Designing a minibinder against a bacterial HPr domain

The surface this binder covers is a largely hydrophobic patch on a bacterial HPr domain-containing protein. It is formed mostly by helices, rich in methionine and edged with charged residues. The binder is a helical protein of 84 residues.

Target sequence: MTRPSTENDYAERMVEIRHEEGLHMRPAMQFVDCANNFESQISVQKDTQIVDAKSIMQVTMLAATRGTILKCTARGRDAREAVETLAKILEEGIPPDKGQEKSKEKGPKPP

Starting binder: NALERLLEEMVEELEELLEEIEARADEDDDEVEEMMNRQWRQAVRIIQKVKKADPRTRARIMKRLETILKRMMRIMRARARRRQ

Predicted starting complex, target first:
């Protein structure tokens, strides 16, 4: 019986853009910067347009808006981790601080 | 031709604005972020127009845009580090 070489060679995930301004500068650049930290080949698909997630130029070309469904696909040794991490950037945008969403207590809020 | 000239002018404007953004990159206010968002929107606009350009013009303009966008990524990365 022939076994695949690794279970992490391929991963994909559908994500919805939830940020009000879409895949704008900050999330797009965070996404590309993060993608470049993975060994896997990573692609993002919008409709029939497929781009290299490691290219800021190509990701910018997507111009994805709020509500757009993207397919993030990765192939390589870290494909599953790559897709999971990158999907969070596309779906969540900038994560809020945990447990610190109450009104201002005193002076500036700590980072 | 007219499209080539328009694209070159649009990219030159972005290159000039990028210098201003770089000079103010360490400011911690919304104005720098808005300048960068405006830069991004213009880059998208250029990408849409460049589809109609001949291949040599398209390649030249896209390379200049890529340089601009990479420099903006470095700015954003530096700004994110300071907020941590």
């Amino acid at each position: 019986m022939t076994r695949p070489s690794t279970e992490n060679d391929y991963a994909e995930r559908m994500v919805e853009i939830r940020h009000e301004e879409g895949l704008h500068m900050r999330p797009a650049m965070q996404f590309v910067d993060c993608a470049n930290n993975f060994e896997s080949q990573i692609s993002v698909q919008k409709d029939t347009q497929i781009v290299d997630a490691k290219s800021i130029m190509q990701v910018t070309m997507l111009a994805a808006t709020r509500g757009t469904i993207l397919k993030c696909t990765a192939r390589g040794r870290d494909a599953r981790e790559a897709v999971e991490t990158l999907a969070k950037i596309l779906e969540e945008g900038i994560p809020p601080d945990k447990g610190q969403e109450k009104s201002k207590e005193k002076g500036p809020k700590p980072p | 031709n007219a499209l080539e000239r328009l694209l070159e002018e649009m990219v030159e404007e972005l290159e000039e604005l990028l210098e201003e953004i770089e000079a103010r990159a360490d400011e911690d206010d919304d104005e720098v972020e808005e300048m960068m968002n405006r830069q991004w929107r213009q880059a998208v606009r250029i990408i849409q127009k460049v589809k109609k350009a001949d291949p040599r013009t398209r390649a030249r303009i896209m390379k200049r845009l890529e340089t601009i966008l990479k420099r903006m990524m470095r700015i954003m990365r530096a700004r994110a580090r300071r907020r941590q």

Every structure and verdict here comes from computation, and no affinity has been measured.

At the start, the binder's second helix lays M36 and W40 against target M25, and I47 against target M57, T60 and M61. Its third helix runs M62, L65, E66 and L69 past target M57, then M72, M73 and M76 past target M29. Binder E33 forms a salt bridge with target R26, and binder R77 forms one with target D33. Each step makes one or more substitutions in the current lead, the best design so far, and is compared with it.

What does I47->M do in the binder's second helix? Predicted binding is essentially unchanged. Methionine rests on target M57, T60 and M61, just as isoleucine does, so a branched and a straight hydrophobic chain seem to serve equally well. The starting design remains the current lead.

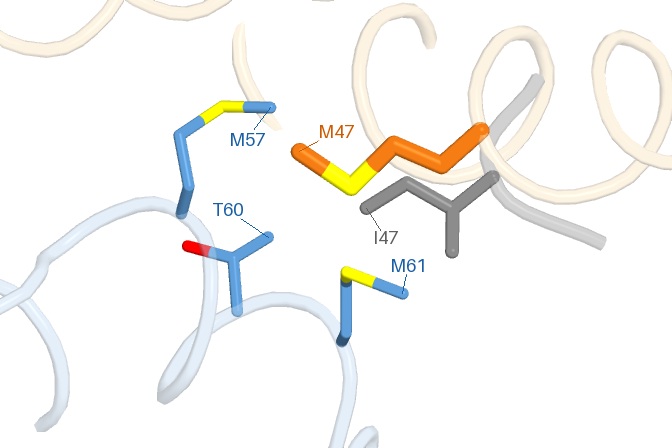
Binder I47->M beside target M57, T60 and M61, with the old side chain gray, the new one orange and the target's residues blue. Here and below, any dashes link polar atoms that lie close in one sampled model; the discussion ignores those that don't recur across predictions.

How does the binder respond to W40->V? It is about as good a predicted binder as before. Tryptophan spreads over target H24, M25, A28, M29, I56 and T60, whereas valine reaches only M25. The binder shifts, and its I47 leaves target M57 and T60. New hydrogen bonds, from binder N37 to the backbone of target M25 and from binder E66 to target S55, may offset the losses, as may binder V44 meeting target M61. W40 stays.

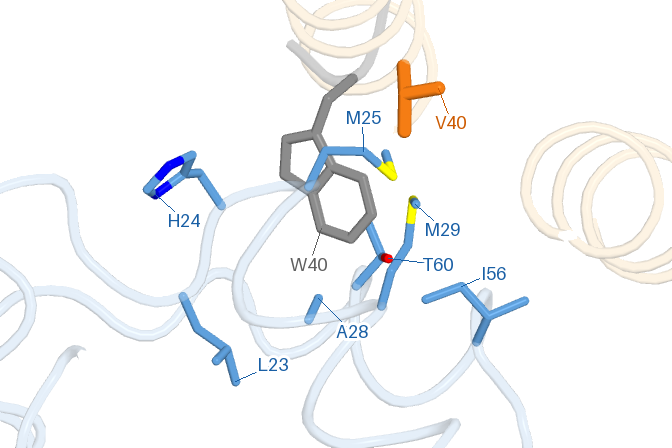
Binder W40->V with target L23, H24, M25, A28, M29, I56 and T60.

What happens with I47->Y? This substitution is predicted to impair binding. Tyrosine keeps target M61 but loses M57 and T60. As the binder moves, its V44 gains target M61, while its W40, M72 and M73 lose target H24, M29 and V32, respectively. A rigid, polar-tipped ring probably fits poorly where isoleucine and methionine both sit comfortably. I47 is retained.

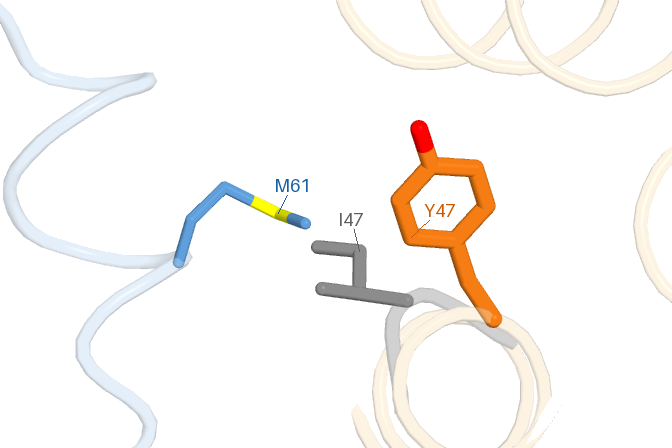
Binder I47->Y near target M61, with the old binder laid onto the new pose.

How do M73->V and R77->Y fare together in the third helix? The result is a far poorer predicted binder. Binder M73 spans target M29, V32, D33 and I56, but the shorter valine reaches only I56. Tyrosine at 77 lies against target M29 and replaces the salt bridge to target D33 with a hydrogen bond. The binder shifts, bringing its M76 onto target M25 but pulling its I47 and M62 off target M57. Lost reach, lost charge pairing or both could be responsible, and neither substitution is kept.

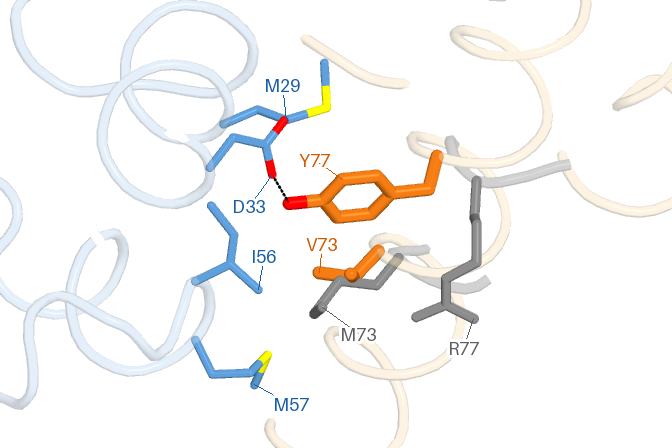
Binder M73->V and R77->Y with target M29, D33, I56 and M57.

What comes of pairing E66->G with L69->P? Predicted binding is sharply reduced. Glycine hardly grazes target M57, which the glutamate leans on, and proline keeps leucine's contacts with target I56 and M57 but loses T60. Binder W40 and V44 pick up target A63. Glycine and proline both tend to destabilize helices, which may matter more than the altered contacts, though their effects cannot be separated here. The pair is dropped.

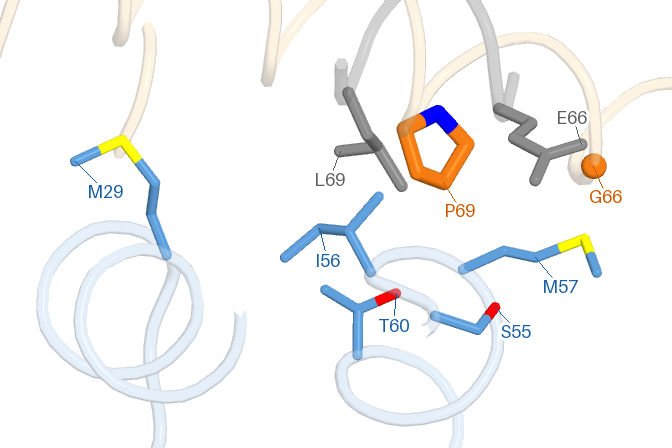
Binder E66->G and L69->P with target M29, S55, I56, M57 and T60.

And what of M62->F with L65->F? Together they are predicted to impair binding severely. The partners stay the same, target M57 and M61 for position 62 and target M57 for position 65, but binder E66 loses its contact with that M57. Two stiff rings may crowd this methionine, although either alone could be the cause. The starting design still leads.

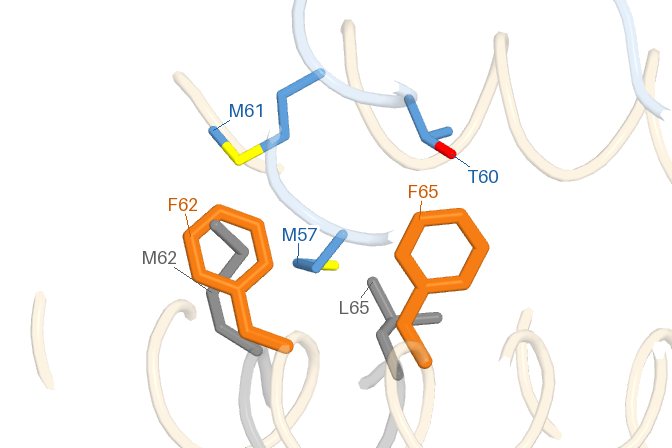
Binder M62->F and L65->F with target M57, T60 and M61.

What is the effect of A43->V? The variant is a better predicted binder. Neither alanine nor valine makes lasting contact with the target, so the contacts do not explain the gain. The larger side chain might firm up the binder's own packing, but that is conjecture. This design becomes the current lead.

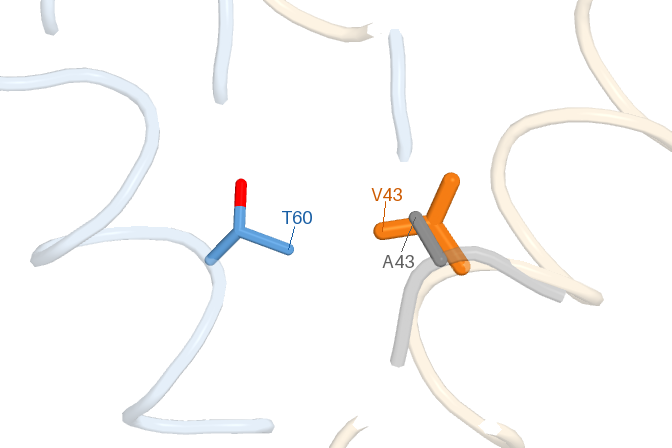
Binder A43->V with target T60.

How does the current lead take E66->Q? Predicted binding is reduced. Glutamine has nearly the shape of glutamate without the charge, and both lie against target M57, so the contacts offer no reason for the decline. E66 stays.

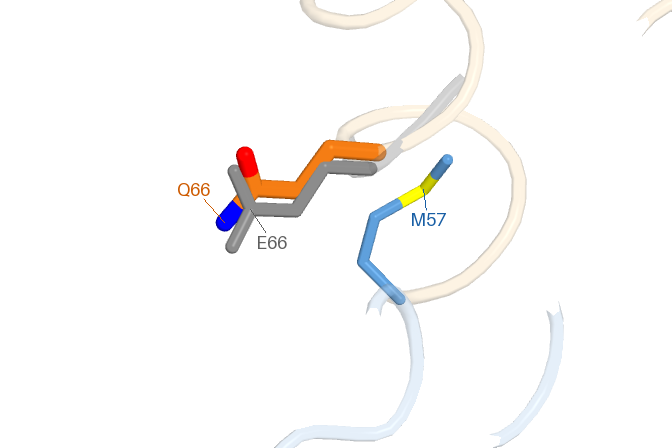
Binder E66->Q beside target M57.

What follows from combining W40->Y and M76->E? The pair is predicted to improve binding. In the current lead, binder W40 rests on target L23, H24, M25 and T60. Tyrosine gives up L23, keeps the rest and adds a hydrogen bond to T60. At binder position 76, a methionine lying against target R26 and M29 gives way to a glutamate that forms a salt bridge with R26. Each substitution supplies a polar partner for a polar target residue, which plausibly helps, but neither can be credited alone. Both are carried forward.

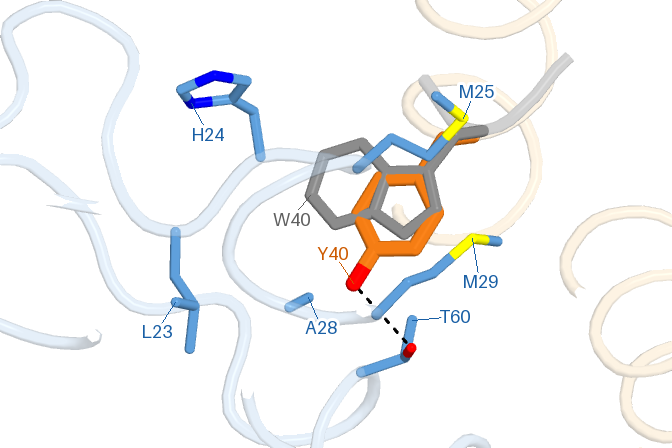
Binder W40->Y with target L23, H24, M25, A28, M29 and T60.

Where does E66->Y leave the design? Predicted binding holds about level. Tyrosine leans on target M57 as glutamate does, suggesting that this contact needs no negative charge and gains little from a ring. The current lead keeps E66.

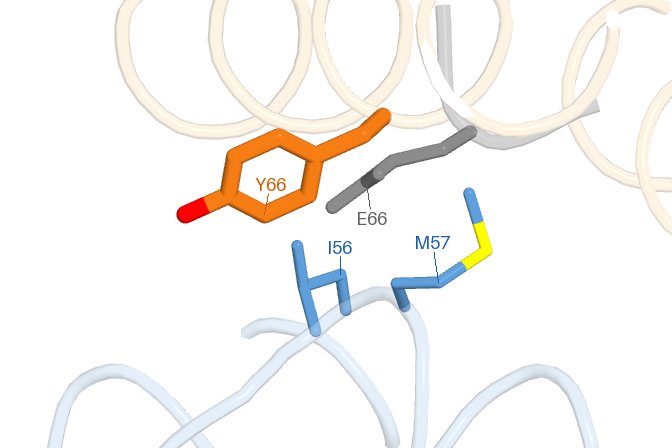
Binder E66->Y with target I56 and M57.

What does L69->Y bring? It gives a much poorer predicted binder. Leucine nestles against target I56, M57 and T60, but with tyrosine the complex has no reliably predicted arrangement, so no new contacts can be described. A bulky ring with a hydroxyl may be hard to accommodate in this mostly hydrophobic spot. L69 is retained.

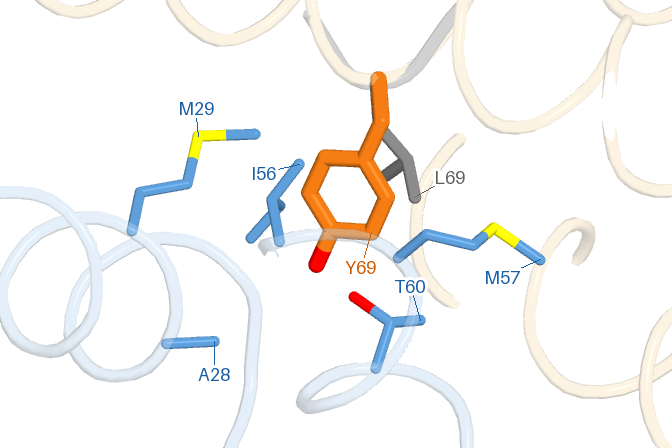
Binder L69->Y with target A28, M29, I56, M57 and T60, the variant laid onto the earlier design's pose.

How about L69->F? Predicted binding is greatly reduced. Phenylalanine still meets target I56, M57 and T60, and binder Y40 even gains a hydrogen bond to the backbone of target L23, so the contacts alone do not account for the drop. Since this ring has no hydroxyl, bulk or shape is the likelier difficulty for both aromatics. Leucine stays.

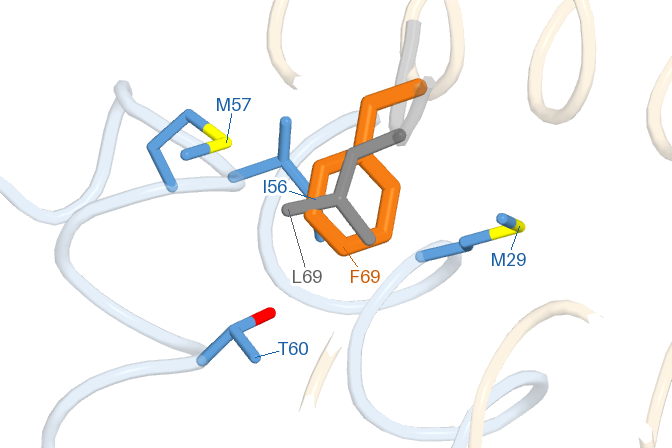
Binder L69->F with target M29, I56, M57 and T60.

What if L69->F is accompanied by E76->Y? This combination is predicted to impair binding. Phenylalanine now touches target M29 as well as I56, M57 and T60. Tyrosine at 76 gives up the salt bridge to target R26 and lies across target M29, Q30 and D33. The setback is smaller than with L69->F alone, so the added packing may compensate in part. Neither substitution is adopted.

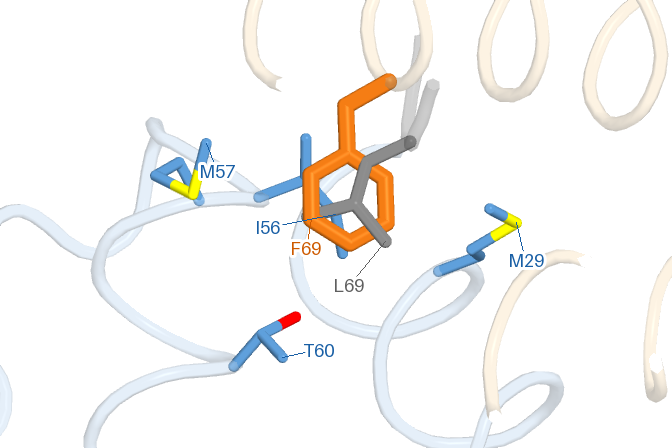
Binder L69->F with target M29, I56, M57 and T60.

What difference does L65->Y make? Very little, as predicted binding is about the same. Leucine presses on target M57, while tyrosine only brushes it, so this contact appears to be a minor one. Tolerance of a ring here hints that position 62 contributed to the earlier loss with two phenylalanines, without proving it. L65 remains.

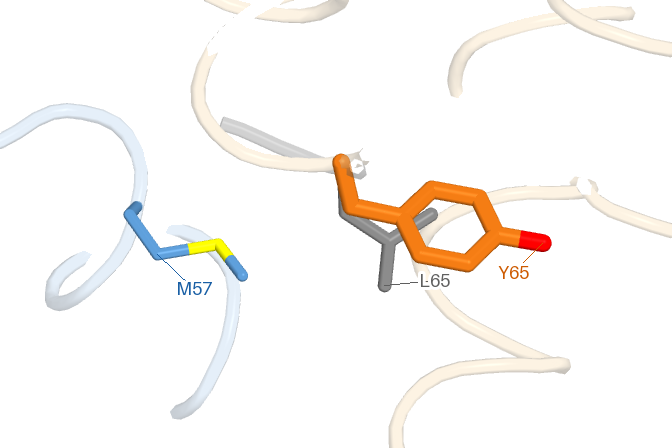
Binder L65->Y beside target M57.

How do Y40->M and E76->Y work out together? They make a poorer predicted binder. Methionine at 40 rests on target M25 and M29, losing H24 and the hydrogen bond to T60. Tyrosine at 76 again trades the salt bridge with target R26 for packing on target M29, Q30 and D33. Binder M36 and N37 gain target M29 and M25, respectively, while binder L69 loses target T60. Removing both polar links may explain the decline, though the share of each is unknown. Y40 and E76 stay.

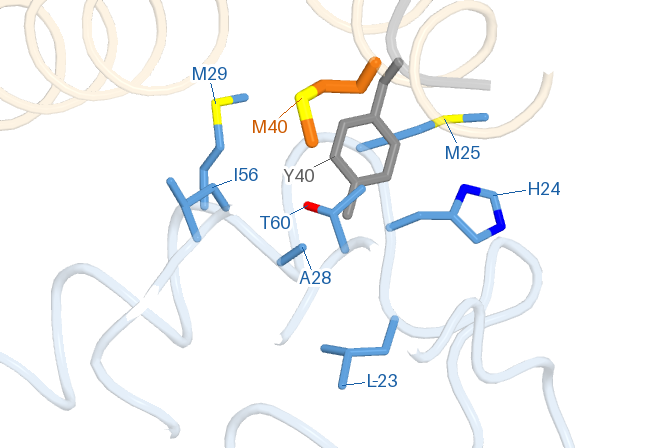
Binder Y40->M with target L23, H24, M25, A28, M29, I56 and T60.

What results from M62->L? Predicted binding is improved. Both side chains sit against target M57 and M61, so no new partner explains the gain. Leucine is more compact and less flexible than methionine, and may fit these target residues more snugly without the bulk of a ring. The substitution joins the current lead.

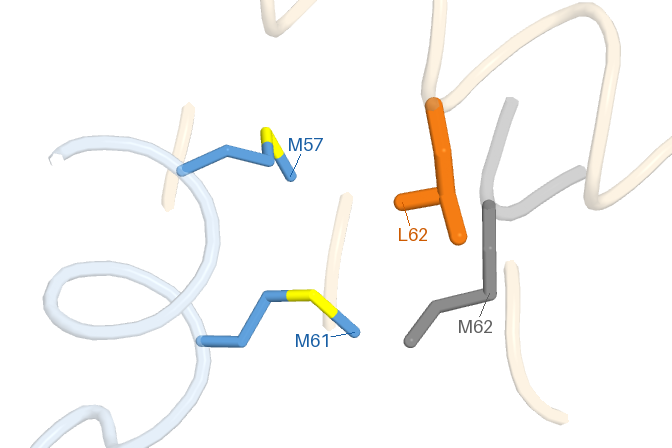
Binder M62->L with target M57 and M61.

What happens when V44->R comes with E76->N? Predicted binding scarcely moves. Valine skims target T60 and A63, and the longer arginine extends that faint contact to target L23, H24 and A64. Asparagine at 76 keeps glutamate's contact with target M29 but loses the salt bridge to target R26. Either that bridge is dispensable or the arginine makes up for it. The current lead stands.

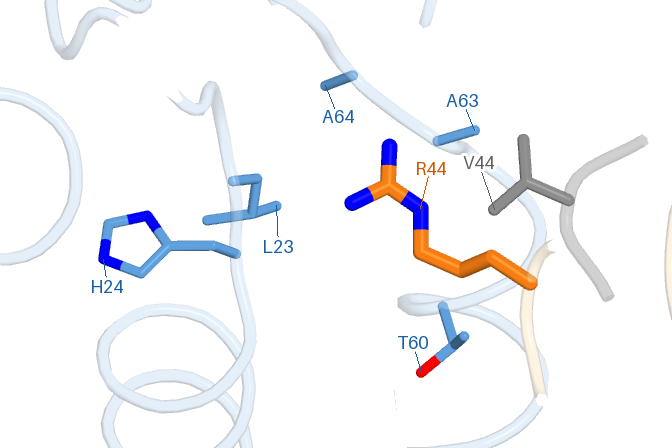
Binder V44->R with target L23, H24, T60, A63 and A64.

How does Q84->N, at the binder's C-terminus, affect things? It leaves predicted binding much as it was. Neither amide holds a stable contact with the target, so shortening the side chain presumably changes little. Q84 is retained.

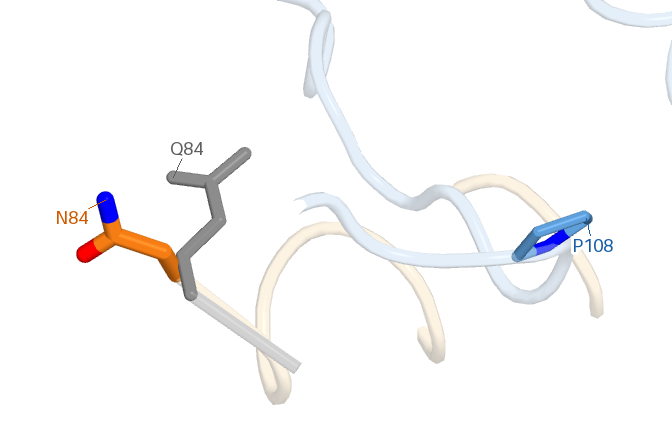
Binder Q84->N with target P108.

What does E66->Q do in the current lead as it now stands? Predicted binding is about unchanged. Both residues again lie against target M57. The same substitution gave a poorer predicted binder earlier, so its effect may depend on the surrounding sequence, or may simply be uncertain. E66 stays.

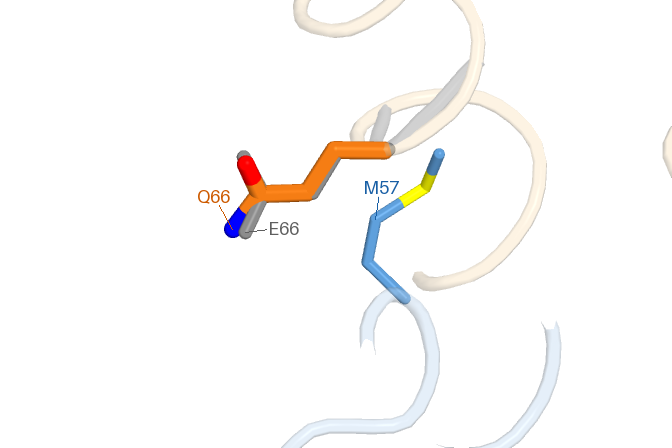
Binder E66->Q beside target M57, with the old binder laid onto the new pose.

The best design overall carries W40->Y, A43->V, M62->L and M76->E. It is a far better predicted binder than the starting design, and its interface is modelled with confidence.

Final binder: NALERLLEEMVEELEELLEEIEARADEDDDEVEEMMNRQYRQVVRIIQKVKKADPRTRARILKRLETILKRMMRIERARARRRQ

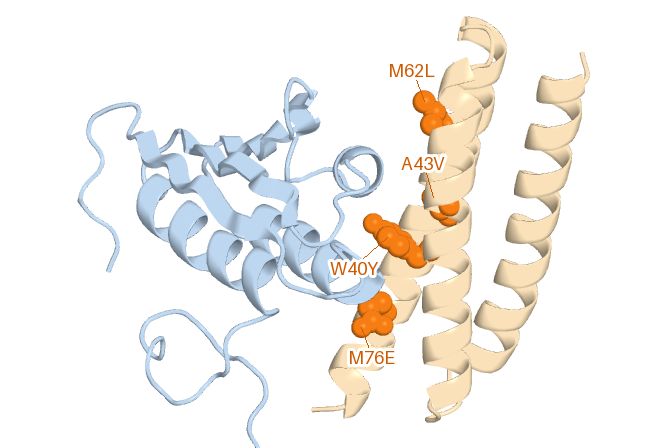
The whole final complex, with the target pale blue, the binder pale orange and the side chains that differ from the start as orange spheres.

The predictions favor a binder that covers target I56, M57, T60 and M61 with aliphatic side chains: isoleucine or methionine at 47, and leucine at 62 and 69. They also favor valine over alanine at 43, although it makes no steady contact. Binder positions 65 and 66 flank target M57 and are more forgiving, each accepting tyrosine.

On the rest of the patch, the favored design lays methionines 36, 72 and 73 over target M25 and M29, and pairs polar groups with polar groups: binder Y40 with target T60, binder E76 with target R26, and binder R77 with target D33. The support for these pairings comes from combined substitutions, and those at 40 and 76 can be lost without a predicted penalty in some settings. Binder R83 sits near the like-charged target R26, a possible repulsion that remains untested.

The predictions argue against tyrosine at 47, aromatic rings at 69, and phenylalanines at both 62 and 65. They also disfavor putting glycine and proline together into the third helix, and shortening M73 while removing the charge at 77. Above all, they favor side chains whose shape suits this methionine-rich surface over those that merely add bulk.